The starting design is a 90-residue helical minibinder directed at dUTP diphosphatase.

Target sequence: MLKQKIIYQLDAGAYKPVKAHEADAGFDLFAREDVALSPDKTFKVDTGVHVLIPEGYVGLVLPRSSYNCAGVATPTGVIDAGYTGSISVVLIAKFDLKIFKGNRIAQLVIVPLPDVHLVEGDVTGVKSERGLGGFGSTGV

Starting binder sequence: GRAALEAELALTEGRVNFLEEMKQDLKEIFEAEGIDPDKVPVSDAPNLIPDQRHIYRQLNPAASKAAAEQHESYLAFKARVAELKALLGQ

Folding the sequences together gives this model.
């Protein structure tokens, strides 16, 4: 299988997105400058990274698990194909936190999208193991 | 109660580990160039290239106010972990 190529470009002071391990799902995103987070405020941290995502794919800006464990939320960012602006990471910390230039602050995962369209129909009348029992019925 | 102390311990340990990871992440920027920033004295920091000098200051509490403040938070979380473990009999 041929690797899909994605062109990237860096603003001044930005870090190249990298996978720590070849099998990792995502490319690490880095802070390009220092930022001080404070509780109960939403911060938008610019990475200075531009990617040219091909048609049929989406880029997802996702949290690192260590951030979640510390009470630093990273709301998902959706990077559409054709977006050429700088990728920003939204961070919400429940404590005062200094993020320094060079810190890993999120990851970028590239996902192929199926070509689908929605058709109206009867869903709740369909019998299935999961049925209408979403949360709690299967242990999630 | 005990359940609340256990929840606080889990969160506070998470913060300790997270802050250690953040510091380790910065150290890894030096690794490709064979430099151990823990072994670079402050007097030698001017010999680092500009990007390394900036990051070095953030690893060294004596070198920047922001690094000192973050280190104080780290120590406070570590102290709270020890206190919570004592309260839980761990």
């Amino acid at each position: 299988m041929l690797k899909q190529k994605i062109i990237y470009q860096l603003d001044a002071g930005a870090y190249k997105p990298v996978k720590a391990h070849e099998a990792d799902a995502g490319f690490d995103l880095f802070a390009r400058e220092d930022v001080a987070l404070s509780p109960d405020k939403t911060f938008k941290v610019d990475t200075g990274v531009h990617v040219l995502i091909p048609e049929g794919y989406v880029g997802l800006v996702l949290p690192r698990s260590s951030y979640n464990c510390a009470g630093v939320a990273t709301p998902t960012g959706v990077i559409d194909a054709g977006y050429t602006g700088s990728i920003s990471v939204v961070l919400i910390a429940k404590f005062d936190l200094k993020i320094f230039k060079g810190n890993r602050i999120a990851q970028l995962v590239i996902v192929p999208l199926p070509d689908v369209h929605l058709v109206e129909g009867d869903v709740t009348g369909v019998k299935s193991e999961r049925g209408l029992g979403g949360f709690g019925s299967t242990g999630v | 109660g005990r359940a609340a102390l256990e929840a606080e311990l889990a969160l506070t340990e998470g913060r300790v580990n997270f802050l250690e990871e953040m510091k380790q992440d910065l150290k890894e920027i030096f690794e490709a160039e064979g430099i151990d920033p823990d072994k670079v004295p402050v007097s030698d920091a001017p010999n680092l290239i500009p990007d390394q000098r900036h990051i070095y200051r953030q690893l060294n509490p004596a070198a920047s106010k922001a690094a000192a403040e973050q280190h104080e938070s780290y120590l406070a979380f570590k102290a709270r972990v020890a206190e919570l473990k004592a309260l839980l009999g761990q």

All structures and changes in binding described here are computed rather than measured.

Helix 1 of the binder supplies most of the interface. Its Leu11, Arg15 and Phe18 gather around target Ala70, with the latter two also reaching target Phe95. Binder Glu21, Asp25 and Glu28 face a basic patch formed by target Arg64 and Arg104, while binder Met22, Leu26 and Ile29 lie along the target strand and loop running from Leu97 to Asn103. Helices 3 and 4 add contacts with target Asp34, Phe95, Lys98, Phe100 and Lys101. Each variant is made from the running best, initially this design, and compared with it.

## Variant 1: F18I

Binder Phe18, in helix 1, touches target Ser66, Tyr67, Ala70, Val72, Phe95 and Leu97. With F18I, predicted affinity rises, and the variant becomes the running best. Ile18 touches only target Tyr67 and Ala70. Elsewhere, binder Asp25 gains contact with target Asn103 and loses its salt bridge to target Arg64. A compact aliphatic side chain may let helix 1 sit more comfortably against the target, despite reaching fewer residues.

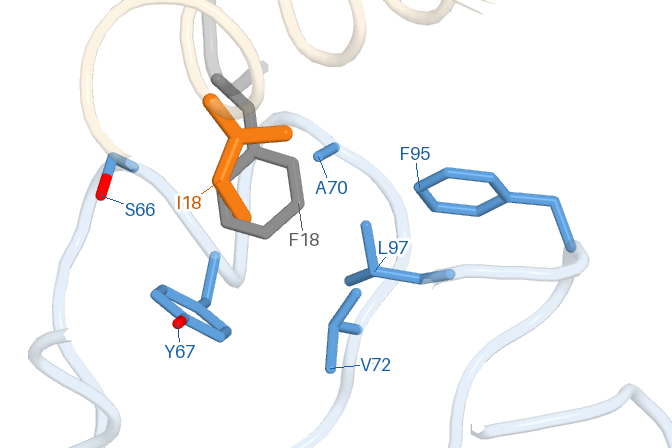
F18I is shown with the old side chain in gray, the new one in orange and target residues, including Tyr67, Ala70 and Phe95, in blue. Throughout, dashed lines are the polar contacts of just the one model drawn; the description keeps to bonds found in a majority of the models.

## Variant 2: L59Y

Binder Leu59, in helix 3, has no steady contact with the target. L59Y is favored by the calculation and is carried forward with F18I. Tyr59 makes no steady contact either, but binder His54 now touches target Lys101, and binder Gln58 hydrogen-bonds to target Asp34. Binder Glu69 loses its packing against target Lys98 while keeping the salt bridge. The benefit is probably indirect, perhaps through the seating of helix 3.

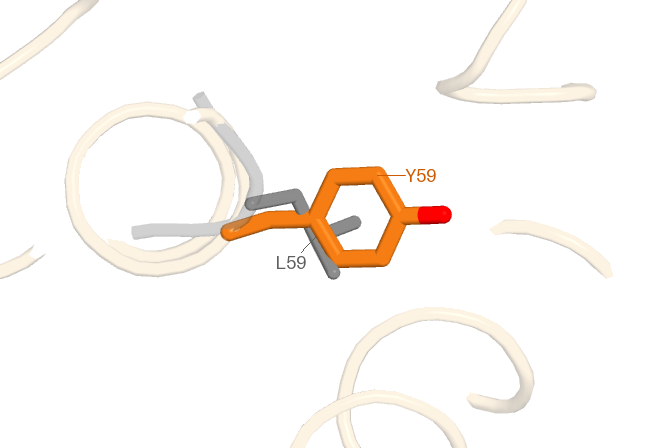
L59Y is shown with no target residue near enough to draw.

## Variant 3: I18L

I18L shifts the branch point of the binder side chain that meets target Tyr67 and Ala70. Predicted affinity is about the same, so Ile18 stays. Leu18 keeps both contacts and adds target Ser66, and binder Glu69 again rests against target Lys98. The site appears to accept either branching pattern.

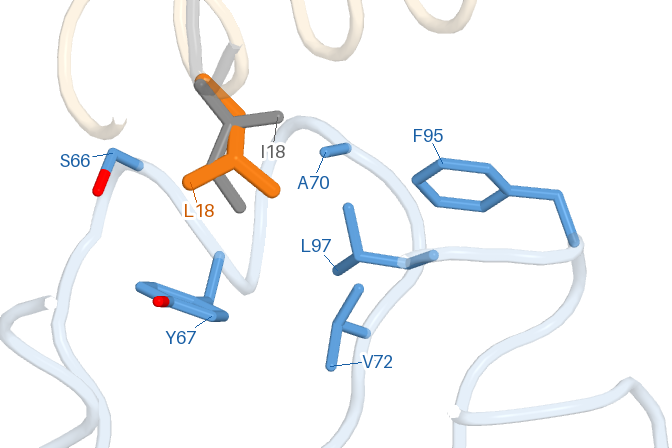
I18L is shown among target residues including Ser66, Tyr67 and Ala70.

## Variant 4: E21W

Binder Glu21, in helix 1, forms a salt bridge with target Arg64 and a hydrogen bond with target Ser66. The E21W variant is expected to be a weaker binder and is set aside. Trp21 lies against Ser66 but makes neither polar interaction. Binder Asp25 picks up a salt bridge to Arg64, which apparently does not make up for the missing carboxylate.

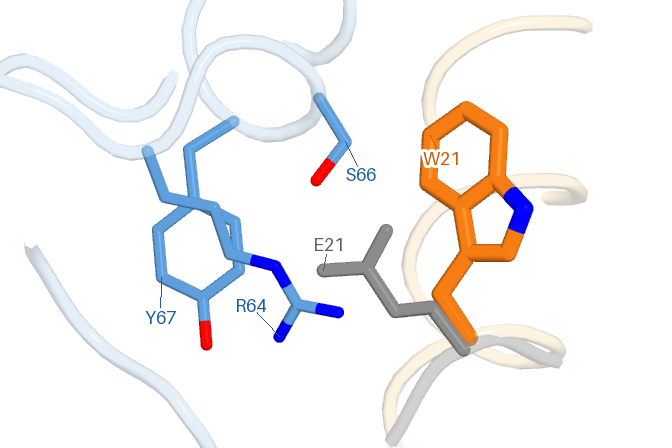
E21W is shown beside target Arg64, Ser66 and Tyr67.

## Variant 5: D25H

One helical turn along, binder Asp25 touches target Asn103 and holds target Arg104 through packing, a salt bridge and a hydrogen bond to its backbone. Predicted affinity falls with D25H, and Asp25 is retained. His25 still touches and hydrogen-bonds to Arg104, but the salt bridge and the Asn103 contact are gone. A mostly neutral imidazole is likely a poorer partner for this arginine.

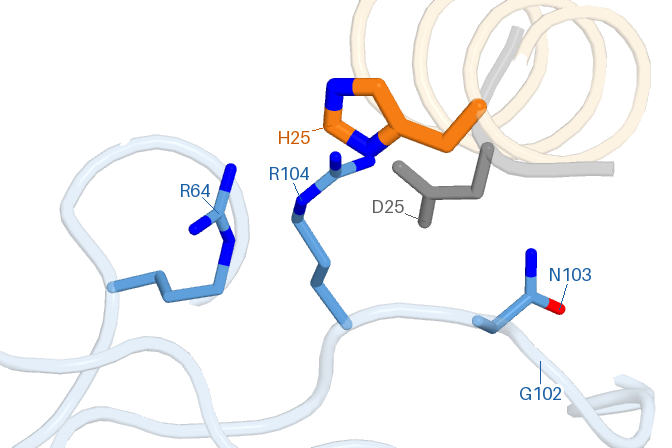
D25H is shown with target Arg64, Gly102, Asn103 and Arg104.

## Variant 6: A66D

In helix 4, binder Ala66 sits against target Lys98 and Phe100. The calculation neither favors nor disfavors A66D, leaving the running best unchanged. Asp66 keeps both contacts and adds a salt bridge to Lys98. The cost of stripping water from the charges may cancel their attraction.

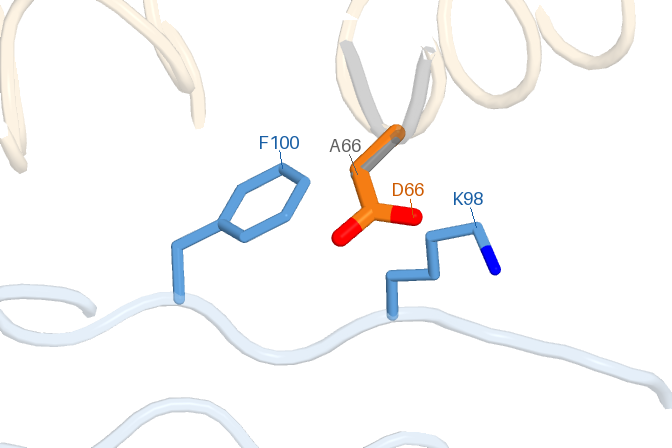
A66D is shown next to target Lys98 and Phe100.

## Variant 7: Q58M

Binder Gln58, in helix 3, hydrogen-bonds to target Asp34 and touches target Phe100. By the model, Q58M is about as likely to bind as the running best, and it is not kept. Met58 retains the Phe100 contact without the hydrogen bond, and binder His54 loses contact with target Lys101. Both lost interactions arrived with L59Y, so they may not be what explains that mutation's benefit.

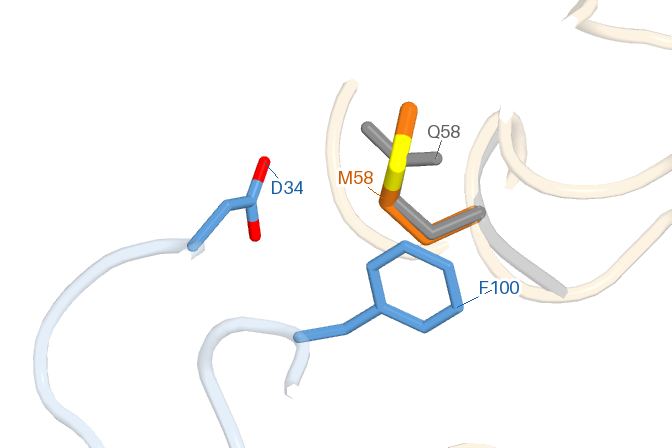
Q58M is shown with target Asp34 and Phe100.

## Variant 8: R15E

Binder Arg15, in helix 1, hydrogen-bonds to the backbone of target Ala70 and lies against that residue and target Phe95. R15E is strongly disfavored by the calculation and is dropped. The variant cannot be placed reliably on the target, so its contacts are unknown. Glutamate is shorter, oppositely charged and unable to donate a hydrogen bond to a backbone carbonyl, which suggests that an anchor has been lost.

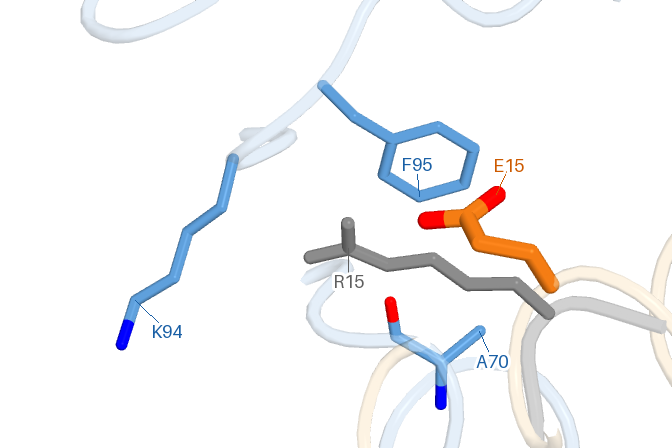
R15E is overlaid on the earlier design's pose, beside target Ala70, Lys94 and Phe95.

## Variant 9: I18V

I18V trims a carbon from binder Ile18, which contacts target Tyr67 and Ala70. Predicted affinity holds steady, and isoleucine remains. Val18 touches both residues as well as target Ser66, consistent with a site that takes any of these branched aliphatic side chains.

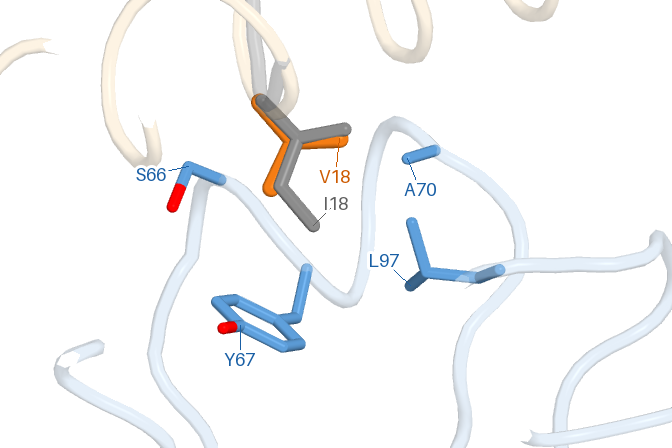
I18V is shown with target Ser66, Tyr67, Ala70 and Leu97.

## Variant 10: M22S

Binder Met22, in helix 1, contacts target Leu97, Ile99 and Asn103, and its backbone hydrogen-bonds to Asn103. The M22S variant is expected to bind about equally well and is not adopted. Ser22 gives up the packing but keeps the backbone bond and adds a side-chain hydrogen bond to Asn103. Binder Ile18 now reaches target Ser66 and Leu97, and binder Glu21 leans on target Arg64, while binder Ala66 leaves target Phe100. These gains and losses plausibly balance.

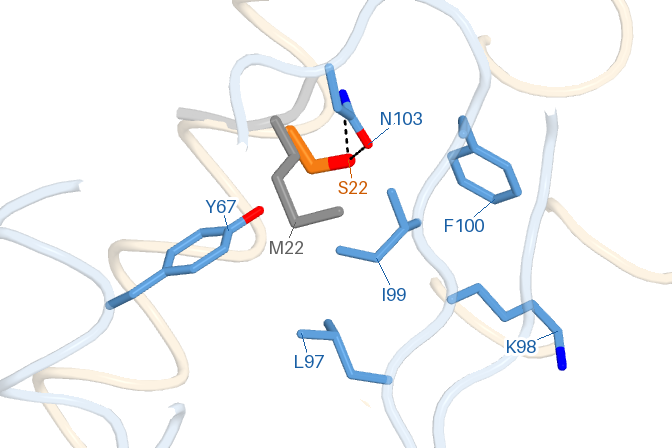
M22S is shown among target residues including Leu97, Ile99 and Asn103.

## Variant 11: L26F

Binder Leu26, in helix 1, rests on the target loop at Phe100 and Gly102. With L26F, predicted affinity falls sharply, so leucine stays. Phe26 touches target Phe100 and Asn103. Binder Gln58 loses its hydrogen bond to target Asp34, and binder Gln70 loses contact with Phe100. The larger, rigid ring may crowd the loop and disturb how helices 3 and 4 meet the target.

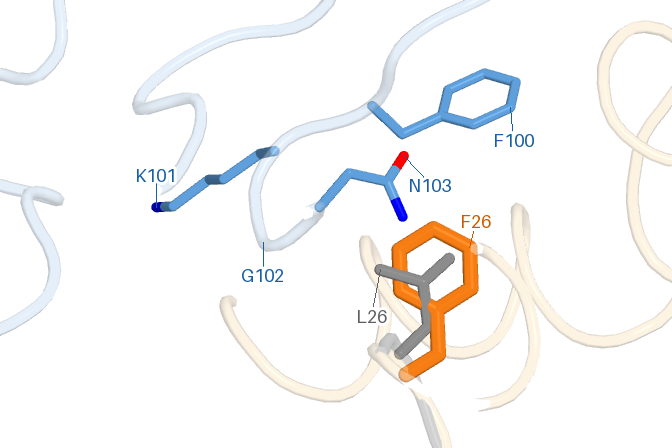
L26F is shown against target Phe100, Lys101, Gly102 and Asn103.

## Variant 12: L11I

Early in helix 1, binder Leu11 touches only target Ala70. The calculation is indifferent to L11I, and the running best stands. Ile11 makes the same contact, which seems undemanding about the exact shape of the side chain.

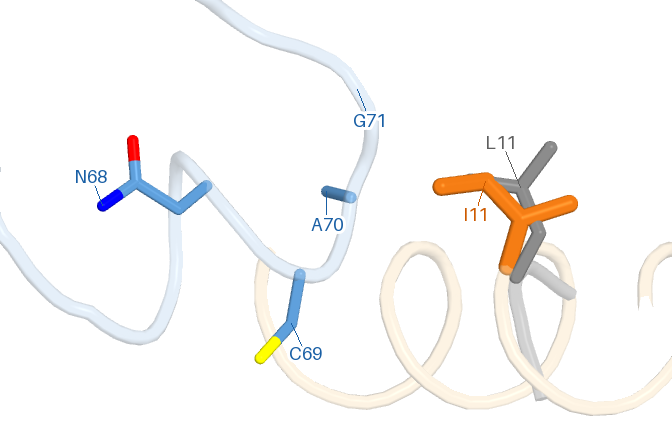
L11I is shown near target Asn68, Cys69, Ala70 and Gly71.

## Variant 13: E28P

Late in helix 1, binder Glu28 forms a salt bridge with target Arg104. By the model, E28P is far less likely to bind, and it is discarded. Pro28 has no lasting contact with the target. Proline lacks the amide hydrogen needed for helical hydrogen bonding, so it may distort the helix that carries most of the interface.

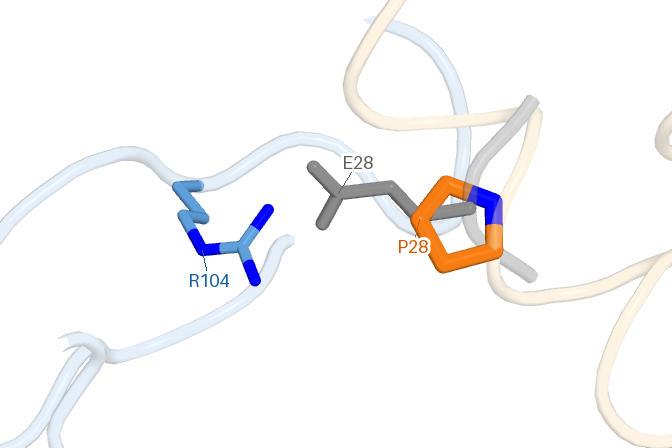
E28P is shown with target Arg104.

## Variant 14: I18W

I18W places an indole where binder Ile18 meets target Tyr67 and Ala70. The variant is expected to be a much weaker binder and is not carried forward. Trp18 loses both contacts and instead touches target Arg64, Val72 and Leu97. Together with the phenylalanine comparison, this suggests that aromatic bulk fits poorly here.

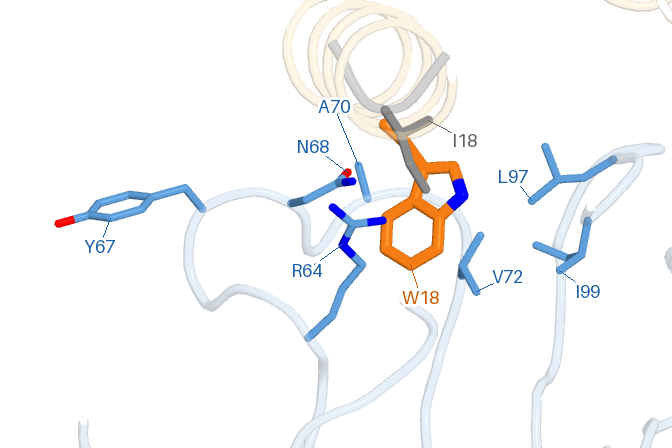
I18W is shown among target residues including Arg64, Tyr67, Ala70, Val72 and Leu97.

## Variant 15: E28N

E28N puts a neutral amide in place of binder Glu28, a salt-bridge partner of target Arg104. Predicted affinity is essentially unchanged, and Glu28 is kept. Like proline, Asn28 makes no steady target contact. The salt bridge therefore appears dispensable, and the proline penalty more likely comes from the backbone.

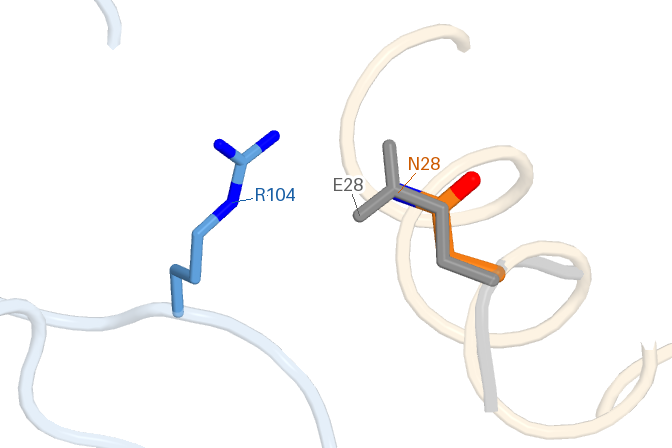
E28N is shown beside target Arg104.

## Variant 16: R57M

Binder Arg57, in helix 3, makes no persistent contact with the target. R57M leaves predicted affinity about where it was and is not retained. Met57 also stays out of contact, so the charge here probably matters little to the interface.

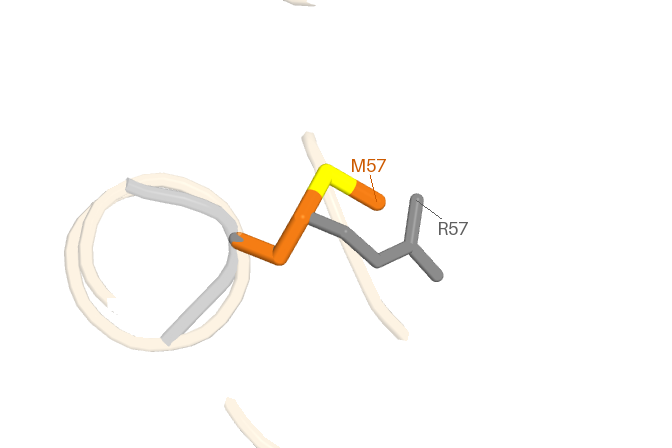
R57M is shown without target residues, none being close enough to draw.

## Final design and interface preferences

The best design overall is F18I/L59Y. The calculation strongly favors it over the starting design, and its interface is predicted with confidence.

Final binder sequence: GRAALEAELALTEGRVNILEEMKQDLKEIFEAEGIDPDKVPVSDAPNLIPDQRHIYRQYNPAASKAAAEQHESYLAFKARVAELKALLGQ

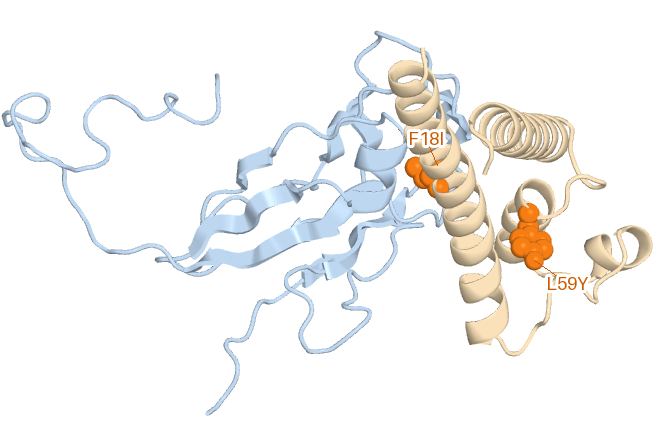
The final complex is shown with the target in pale blue, the binder in pale orange and the F18I/L59Y side chains as orange spheres.

The predictions favor an interface carried by binder helix 1. Arg15 bonds to the backbone of target Ala70, and position 18 offers a compact aliphatic side chain (Ile, Leu or Val) to target Tyr67 and Ala70. Carboxylates at binder positions 21 and 25 pair with target Arg64 and Arg104, and a leucine at 26 fits the target loop around Phe100. In helix 3, tyrosine is favored over leucine at 59, despite having no steady target contact.

Binder positions 11, 22, 57, 58 and 66 tolerate the mutations tried, as does position 28 with asparagine, so an added or lost contact need not change predicted affinity. The calculation disfavors aromatic bulk at 18 or 26, charge reversal at 15, ring side chains in place of the acids at 21 and 25, and proline at 28.